# Designing a nanobody against a Brachionus glutaredoxin domain-containing protein

The target is a glutaredoxin domain-containing protein from Brachionus: MGASFNKSEITQNSTTNLYEDFIQKTVNSNKIVVFSKTNCSYCTRAKALLSDLNLEYNTIELDRNEQCPESNCQSLIKSLVYQTRIRTVPQIFINGQLIGGYTDLESMSRDKQKFQEFLNKKN

The starting nanobody, numbered sequentially along its chain: QVQLAESGGGLVQPGGSLRLSCSASGGYFVINTMGWYRQAPGKQRELVASIRMVFKAKTNYADSVKGRFTISRDNVEKRVYLEMNNLKPEDTAVYYCNAQAAISEYWGQGTQVTVSS

Predicted complex (target, then binder):
């Protein structure tokens, strides 16, 4: 599944919708997006799997504030968790659709024909 | 694998109301959309209502049920509800819960709704 966010990162409050539009724009503008942390082993494994499949991907490293809107990854994390209901990294999107984490990606990629058909869809 | 459990069907008089419930369990695949389809005898299965499970709720309804049926969700519990009001005899059908993941689609076993005097 991946590394869990701490409680301060996932507390739901009035900022949970702050970056909904940013998240949707990001995942709809890039074929593959990985919300990640740089020191997360499942995040590294997900990236390695995508590379092994010869798939390019974009990352947002949620432990690097400069990569987040207004240099505020904490607010982005709260919004991401609210939108996806997933409290761990990585969170992987393909063609604007939430796939899940590493385990979900790995499992999906085992059905090579269906996975390739999904990858070839234009959203 | 994802398993869908439906409940709430039954017999009701015209003008009556029913509430269908469906819960998804099992599996690791993320469910992006859930909804309800129905099939009357001799008819093809048709969409009744659907709702997006990730991001803001976004709903779709068949024209024949707009204003009478309301779909809602609990995306923490992976559950959807269909509130059916002002039921008509033409709403009589088996109602199937549906869940869509990225590469997979899942169906419930169906629940009978009968609208009759």

All structures and binding effects here are predicted by computation, not measured in a lab.

## The CDR2 tip and CDR3

Variant 1 makes four changes to the nanobody: Y28→F in CDR1, and V54→I, F55→R and K56→R in CDR2. Y28 only grazes target D104, while V54 rests on target T84 and L98. F55 sits among target I23, Q24, Q83 and F93, and K56 lies against target E20, with a backbone hydrogen bond between them.

The variant ranks far lower than the starting design and yields no reliable bound structure. A likely contributor is the charged arginine at 55, which is costly to bury beside isoleucine and phenylalanine, though the four changes cannot be separated.

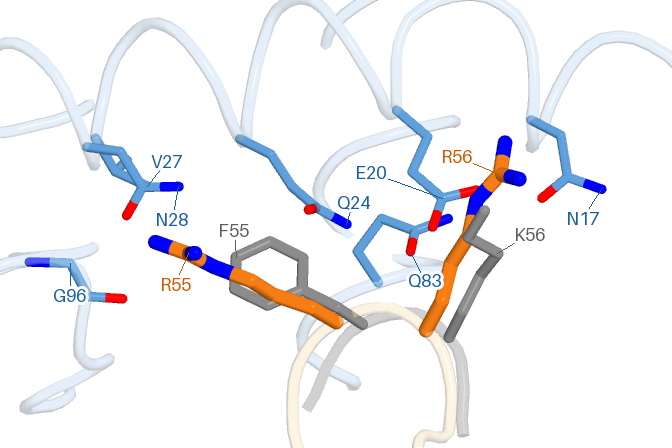
F55→R and K56→R laid onto the earlier design's pose near target E20, Q24, V27 and Q83, with old side chains gray, new ones orange and target residues blue. Here and below, any dashes link polar atoms that lie close in one sampled model; the description keeps to bonds found in a majority of the models.

Variant 2 changes CDR3 with A102→P and I103→F. Both original residues contact target M108 and F118, and I103 also reaches target K114.

The pair is predicted to destabilize the complex. Yet P102 adds target I99, and F103 adds target F115 and a backbone hydrogen bond to K114. Elsewhere, binder K56 loses its hydrogen bond to target E20. The local contacts do not explain the drop, although a stiffer, bulkier CDR3 might shift how CDR2 sits.

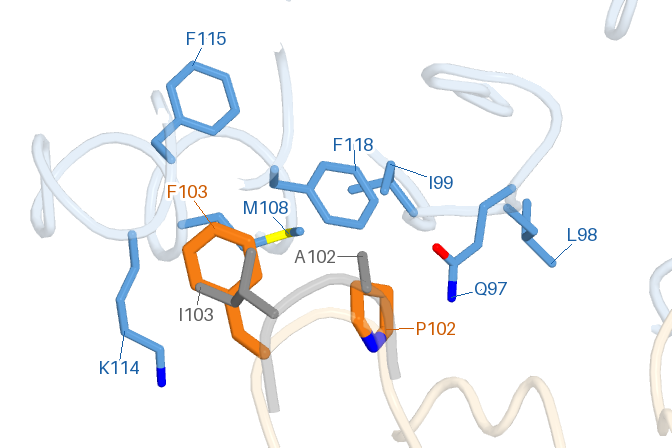
A102→P and I103→F beside target I99, M108, K114, F115 and F118.

Variant 3 spans all three loops with Y28→L, F29→P, F55→M and I103→R. Y28 is marginal at target D104, F29 leans on target M108, F55 occupies the target's I23/F93 pocket, and I103 covers target M108, K114 and F118.

It falls far below the starting design in rank, and no convincing binding mode emerges. Plausibly, methionine replaces a flat ring poorly, proline distorts CDR1, or arginine is unwelcome on a greasy patch beside a lysine.

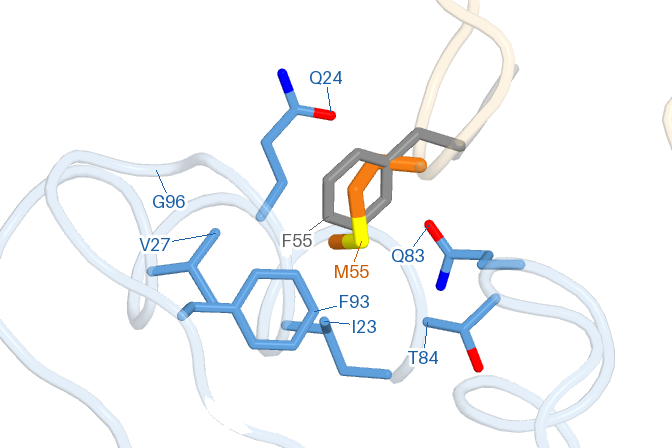
F55→M among target I23, Q24, V27, Q83 and F93.

## The target strand around L98

Variant 4 combines Y28→T, F29→Y, N32→D and A102→S. Binder N32 hydrogen-bonds to the backbone of target L98. Of the others, Y28 brushes target D104, F29 and A102 share target M108, and A102 also meets target F118.

Strong destabilization is predicted, with no dependable placement of the nanobody. Asparagine's amide can donate a hydrogen bond, whereas a charged aspartate cannot, so N32→D may break the link to the strand. The added hydroxyls near target M108 could also hurt.

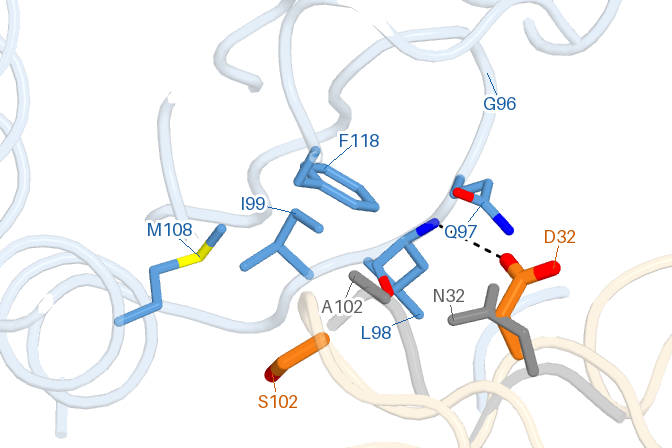
A102→S and N32→D near target Q97, L98, I99, M108 and F118.

Variant 5 pairs Y28→N with V54→L. The tyrosine hardly engages target D104, and the valine lies against target T84 and L98.

This variant ranks higher and becomes the current lead, carrying both changes forward. N28 has no lasting target contact, and L54 rests on L98 alone. Binder K56 gains a salt bridge to target D21, the hydrogen bond between binder F55 and target Q83 is no longer backbone to backbone, and framework residue V76 leaves target R85. Leucine may seat the CDR2 tip better, but neither change is tested alone.

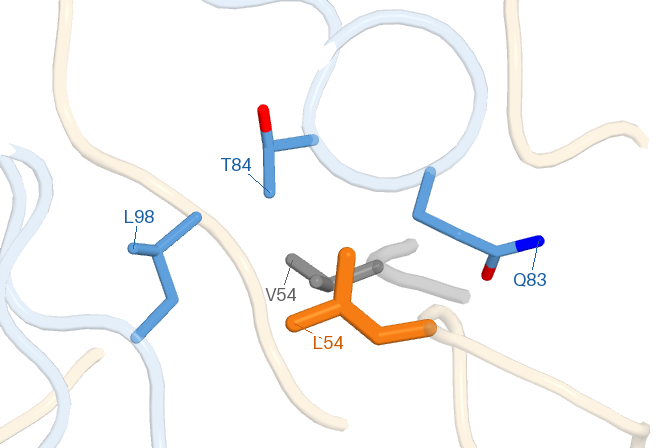
V54→L beside target Q83, T84 and L98.

Variant 6 introduces N32→H and R52→N. In the current lead, N32 touches target Q97 as well as bonding to the L98 backbone, while R52 just skims target Q24.

The result ranks far lower and lacks a trustworthy bound structure. Histidine's ring may be unable to reproduce the amide's hydrogen-bond geometry. R52 could also matter in ways its sparse contact does not show, such as supporting the loop.

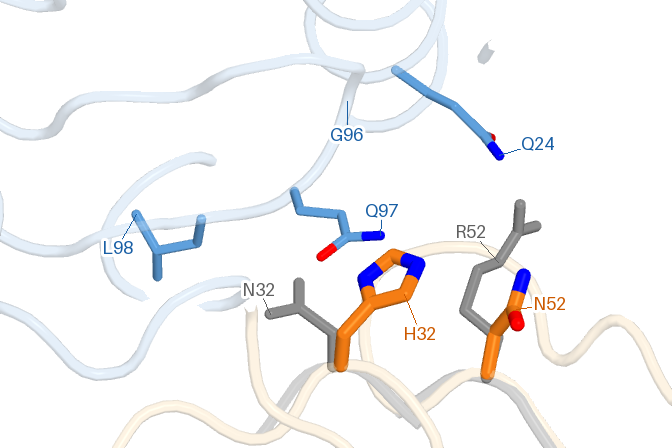
N32→H and R52→N with target Q24, G96, Q97 and L98.

## The pocket between target I23 and F93

Variant 7 carries R52→K and F55→S. R52 makes only its glancing contact with target Q24, whereas F55 is surrounded by target E20, I23, Q24, V27, Q83 and F93.

These changes are predicted to destabilize the complex severely, leaving its geometry uncertain. Lysine preserves the charge at 52, so the likelier cause is serine, which is too small and polar to fill the space the ring leaves.

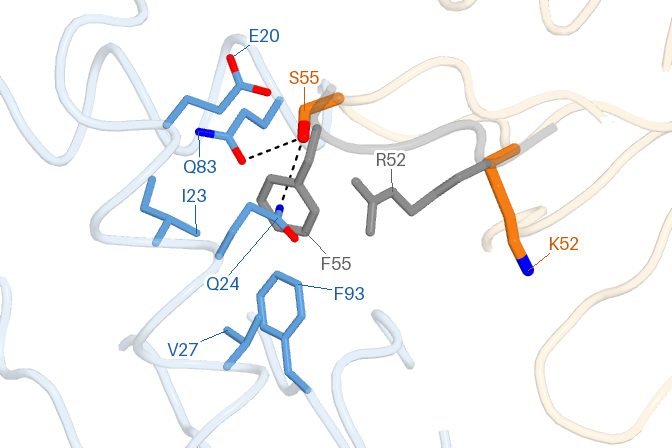
F55→S and R52→K near target E20, I23, Q24, V27, Q83 and F93.

Variant 8 trims two hydrophobic side chains with V30→A and F55→L. V30 lies on target L98, and F55 fills the pocket just described.

It ranks lower than the current lead. A30 still reaches L98, and L55 keeps target I23, Q24 and Q83 but misses E20, V27 and F93. Binder K56 moves its backbone hydrogen bond from target E20 to Q24, and binder V76 returns to target R85. Leucine seems to offer suitable chemistry without the ring's reach, though the smaller residue at 30 may share the blame.

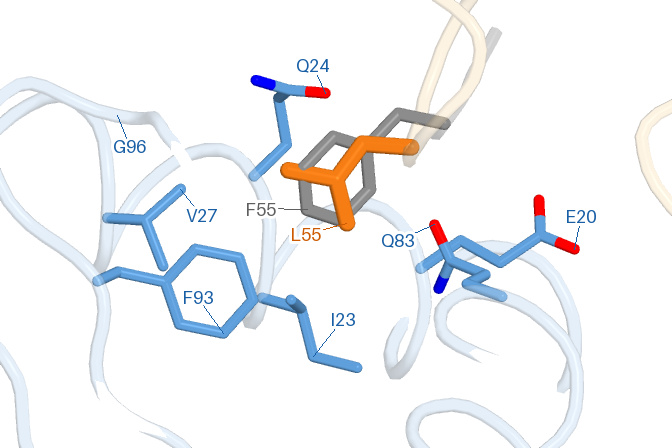
F55→L among target I23, Q24, V27, Q83 and F93.

## The helical surface from target D104 to F118

Variant 9 makes N28→Y, restoring the starting residue, together with I103→M. N28 has no persistent partner, and I103 sits on target M108, K114 and F118.

The combination is predicted to stabilize the complex, and both changes enter the current lead. Y28 now lies against target D104 and hydrogen-bonds to it. M103 keeps the isoleucine's contacts, adding target F115 and a backbone hydrogen bond to K114. Flexible methionine probably fits this patch well. However, F103 makes the same contacts in the lower-ranked variant 2, so those contacts alone cannot be credited.

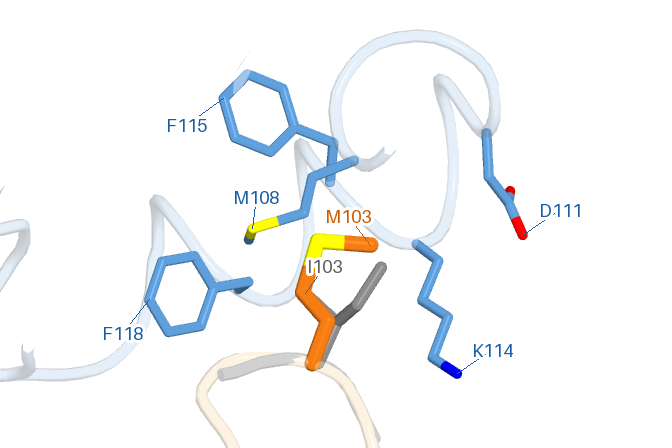
I103→M beside target M108, K114, F115 and F118.

Variant 10 alters CDR3 with Q100→E, A101→G, A102→G and E105→D. Binder Q100 and E105 have no regular contact with the target, A101 grazes target Q97, and A102 touches target M108 and F118.

It ranks higher, so all four changes join the current lead. E100, G101 and D105 make no sustained target contact, and G102 only brushes target L98, I99 and F118. The gains appear in other loops: binder Y28 reaches target I86, binder N32 settles against target L98, and binder L54 meets target Q83. The glycines may let the nanobody sit closer, although the extra negative charge could contribute too.

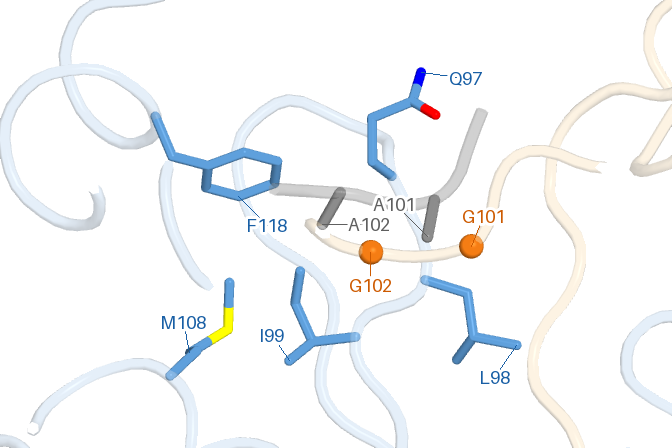
A101→G and A102→G near target Q97, L98, I99, M108 and F118.

## Where the pocket meets the strand

Variant 11 tests N32→L with F55→Y. N32 contacts target Q97 and L98 and holds its hydrogen bond to the strand. F55 nestles among target I23, Q24, V27, Q83 and F93.

The rank drops sharply, and no reliable complex is modelled. Leucine is close to asparagine in size, but its side chain cannot hydrogen-bond. Tyrosine keeps the ring but adds a hydroxyl for which the pocket may have no room or partner. Either could account for the result.

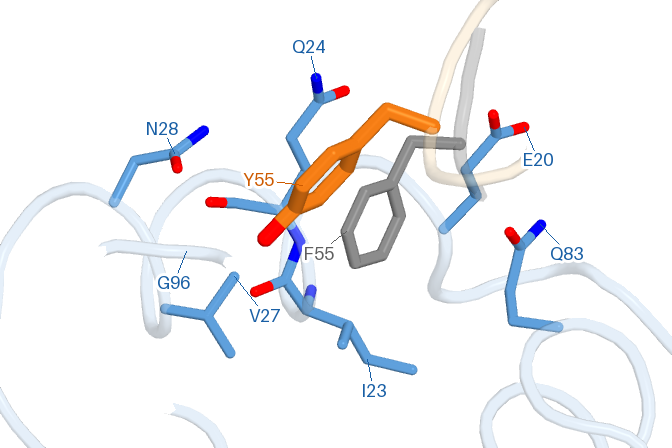
F55→Y laid onto the earlier design's pose, near target I23, Q24, V27 and Q83.

Variant 12 couples N32→D with L54→F. Both existing residues touch target L98, with N32 also on Q97 and L54 also on Q83 and T84.

A large destabilization is predicted, without a well-defined binding mode. Aspartate at 32 is shared with variant 4, which strengthens the suspicion that the strand needs a neutral amide. Phenylalanine may also be too bulky at 54.

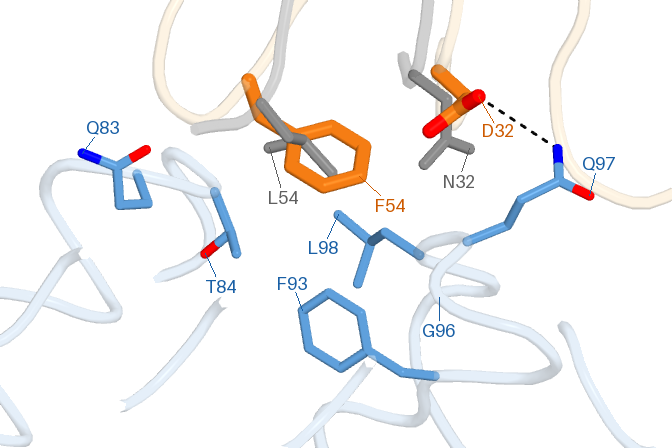
L54→F and N32→D beside target Q83, T84, Q97 and L98.

Variant 13 consists of F55→L and K56→Y. F55 holds the pocket, while K56 has a backbone hydrogen bond to target E20 and a salt bridge to target D21.

This one ranks far below the current lead, and its placement is unresolved. Variant 8 keeps a defined pose with L55, which suggests that losing the lysine's charge pairing adds to the damage. The two variants differ elsewhere too, so the comparison is tentative.

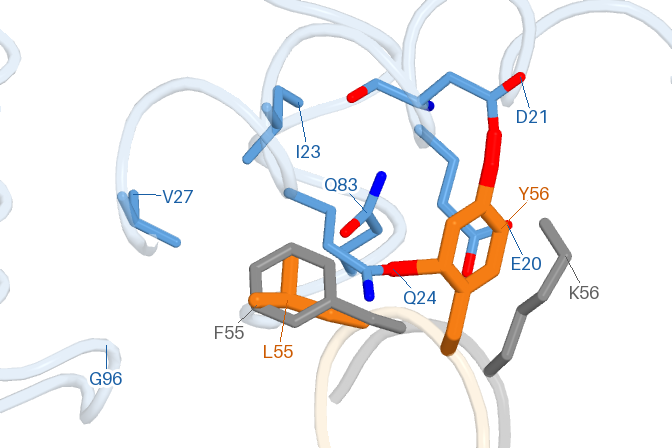
F55→L and K56→Y near target E20, D21, I23, Q24 and Q83.

Variant 14 places L54→I next to F55→V. L54 spans target Q83, T84 and L98, and F55 extends to target I23, V27 and F93.

The complex is predicted to be much less stable, with no credible bound arrangement. Valine is probably too short for the pocket. Both new side chains also branch close to the backbone, which may strain the CDR2 tip.

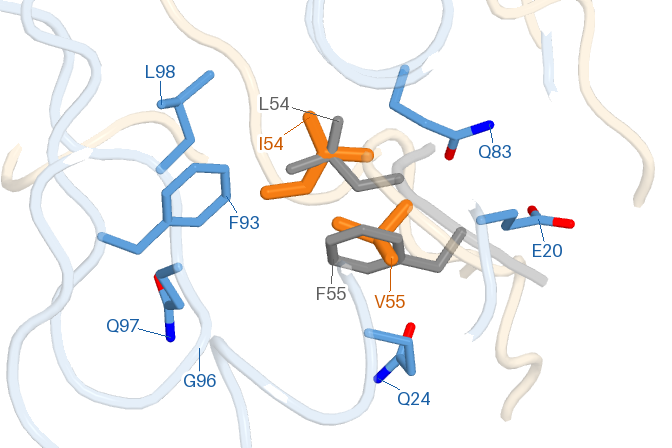
F55→V and L54→I with target Q24, Q83, F93 and L98.

## CDR1 and the edge near target I86

Variant 15 brings together Y28→F, R52→S, L54→I and G102→L. Y28 touches target I86 and hydrogen-bonds to target D104, and L54 covers target Q83, T84 and L98. R52 only skims target Q24, as G102 does target L98, I99 and F118.

It ranks far lower, although a bound structure is still modelled. F28 keeps I86 but loses D104, consistent with its missing hydroxyl. S52 has no stable contact, and I54 retains only Q83. L102 presses on target I99, M108 and F118, while binder M103 loses F118, suggesting that a large residue at 102 competes with its neighbor.

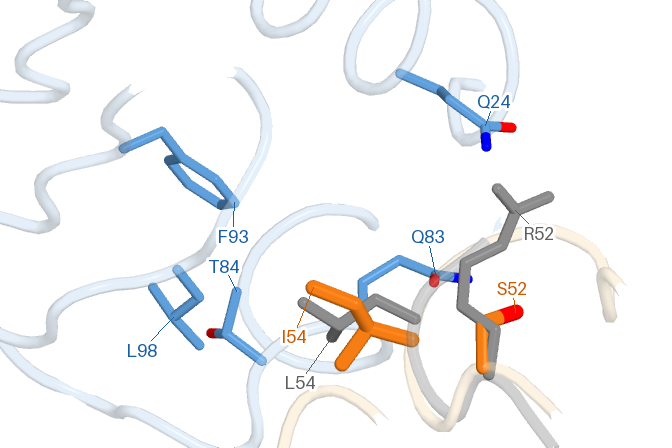
L54→I and R52→S near target Q24, Q83, T84 and L98.

Variant 16 changes CDR1 with Y28→R and V30→T. Y28 bridges target I86 and D104, and V30 lies across target L98 and I99.

The two changes are predicted to destabilize the complex. R28 finds no steady partner despite the nearby aspartate, and T30 keeps only L98. Binder L54 also loses target Q83, and binder V76 loses target Y82. Opposite charge apparently does not replace the tyrosine's fit, and threonine may be too polar for this stretch of strand.

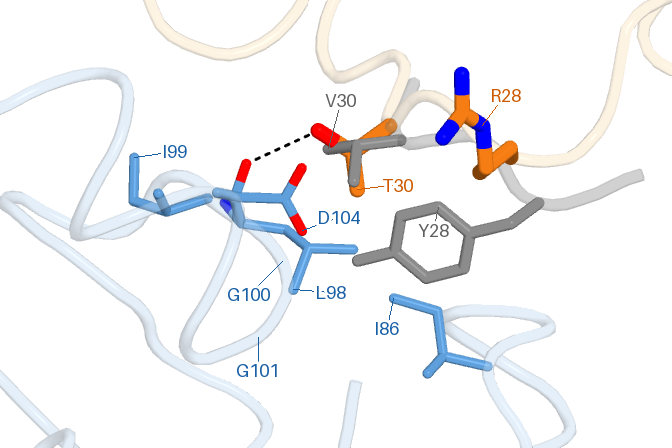
V30→T and Y28→R beside target I86, L98, I99 and D104.

## The interface as a whole

The best design is variant 10, which ranks far higher than the start. It carries V54→L, Q100→E, A101→G, A102→G, I103→M and E105→D, with tyrosine back at position 28.

Its sequence is: QVQLAESGGGLVQPGGSLRLSCSASGGYFVINTMGWYRQAPGKQRELVASIRMLFKAKTNYADSVKGRFTISRDNVEKRVYLEMNNLKPEDTAVYYCNAEGGMSDYWGQGTQVTVSS

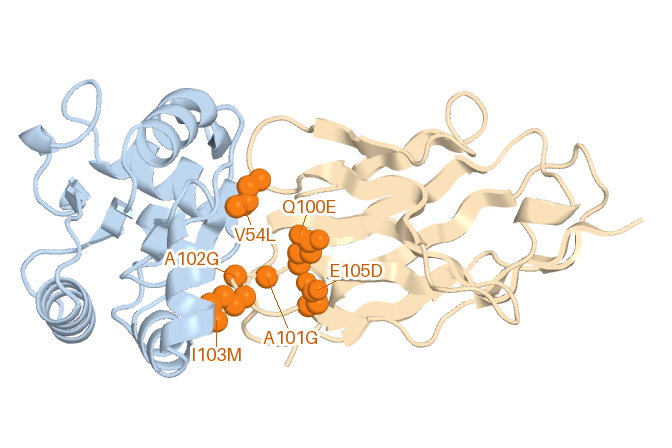
The whole final complex, with the target pale blue, the binder pale orange and side chains that differ from the start as orange spheres.

Every variant combines changes, so the preferences at single positions are inferences. In CDR2, the predictions favor phenylalanine at binder position 55, filling the pocket of target I23, Q24, V27, Q83 and F93. Every variant replacing it ranks lower. They favor flanking it with leucine at 54, against target Q83, T84 and L98, and lysine at 56, paired with target D21.

In CDR1, the predictions favor asparagine at 32 to hydrogen-bond with the target's L98 backbone, valine at 30 over target L98 and I99, and tyrosine at 28 to engage target I86 and D104. In CDR3, they favor glycines at 101 and 102, followed by a flexible hydrophobic methionine at 103 on target M108, K114, F115 and F118.

The changes to avoid, on these predictions, are smaller or more polar side chains at 55, loss of the amide at 32 or the charge at 56, isoleucine or phenylalanine at 54, bulk at 102, and arginine at 28 or 103.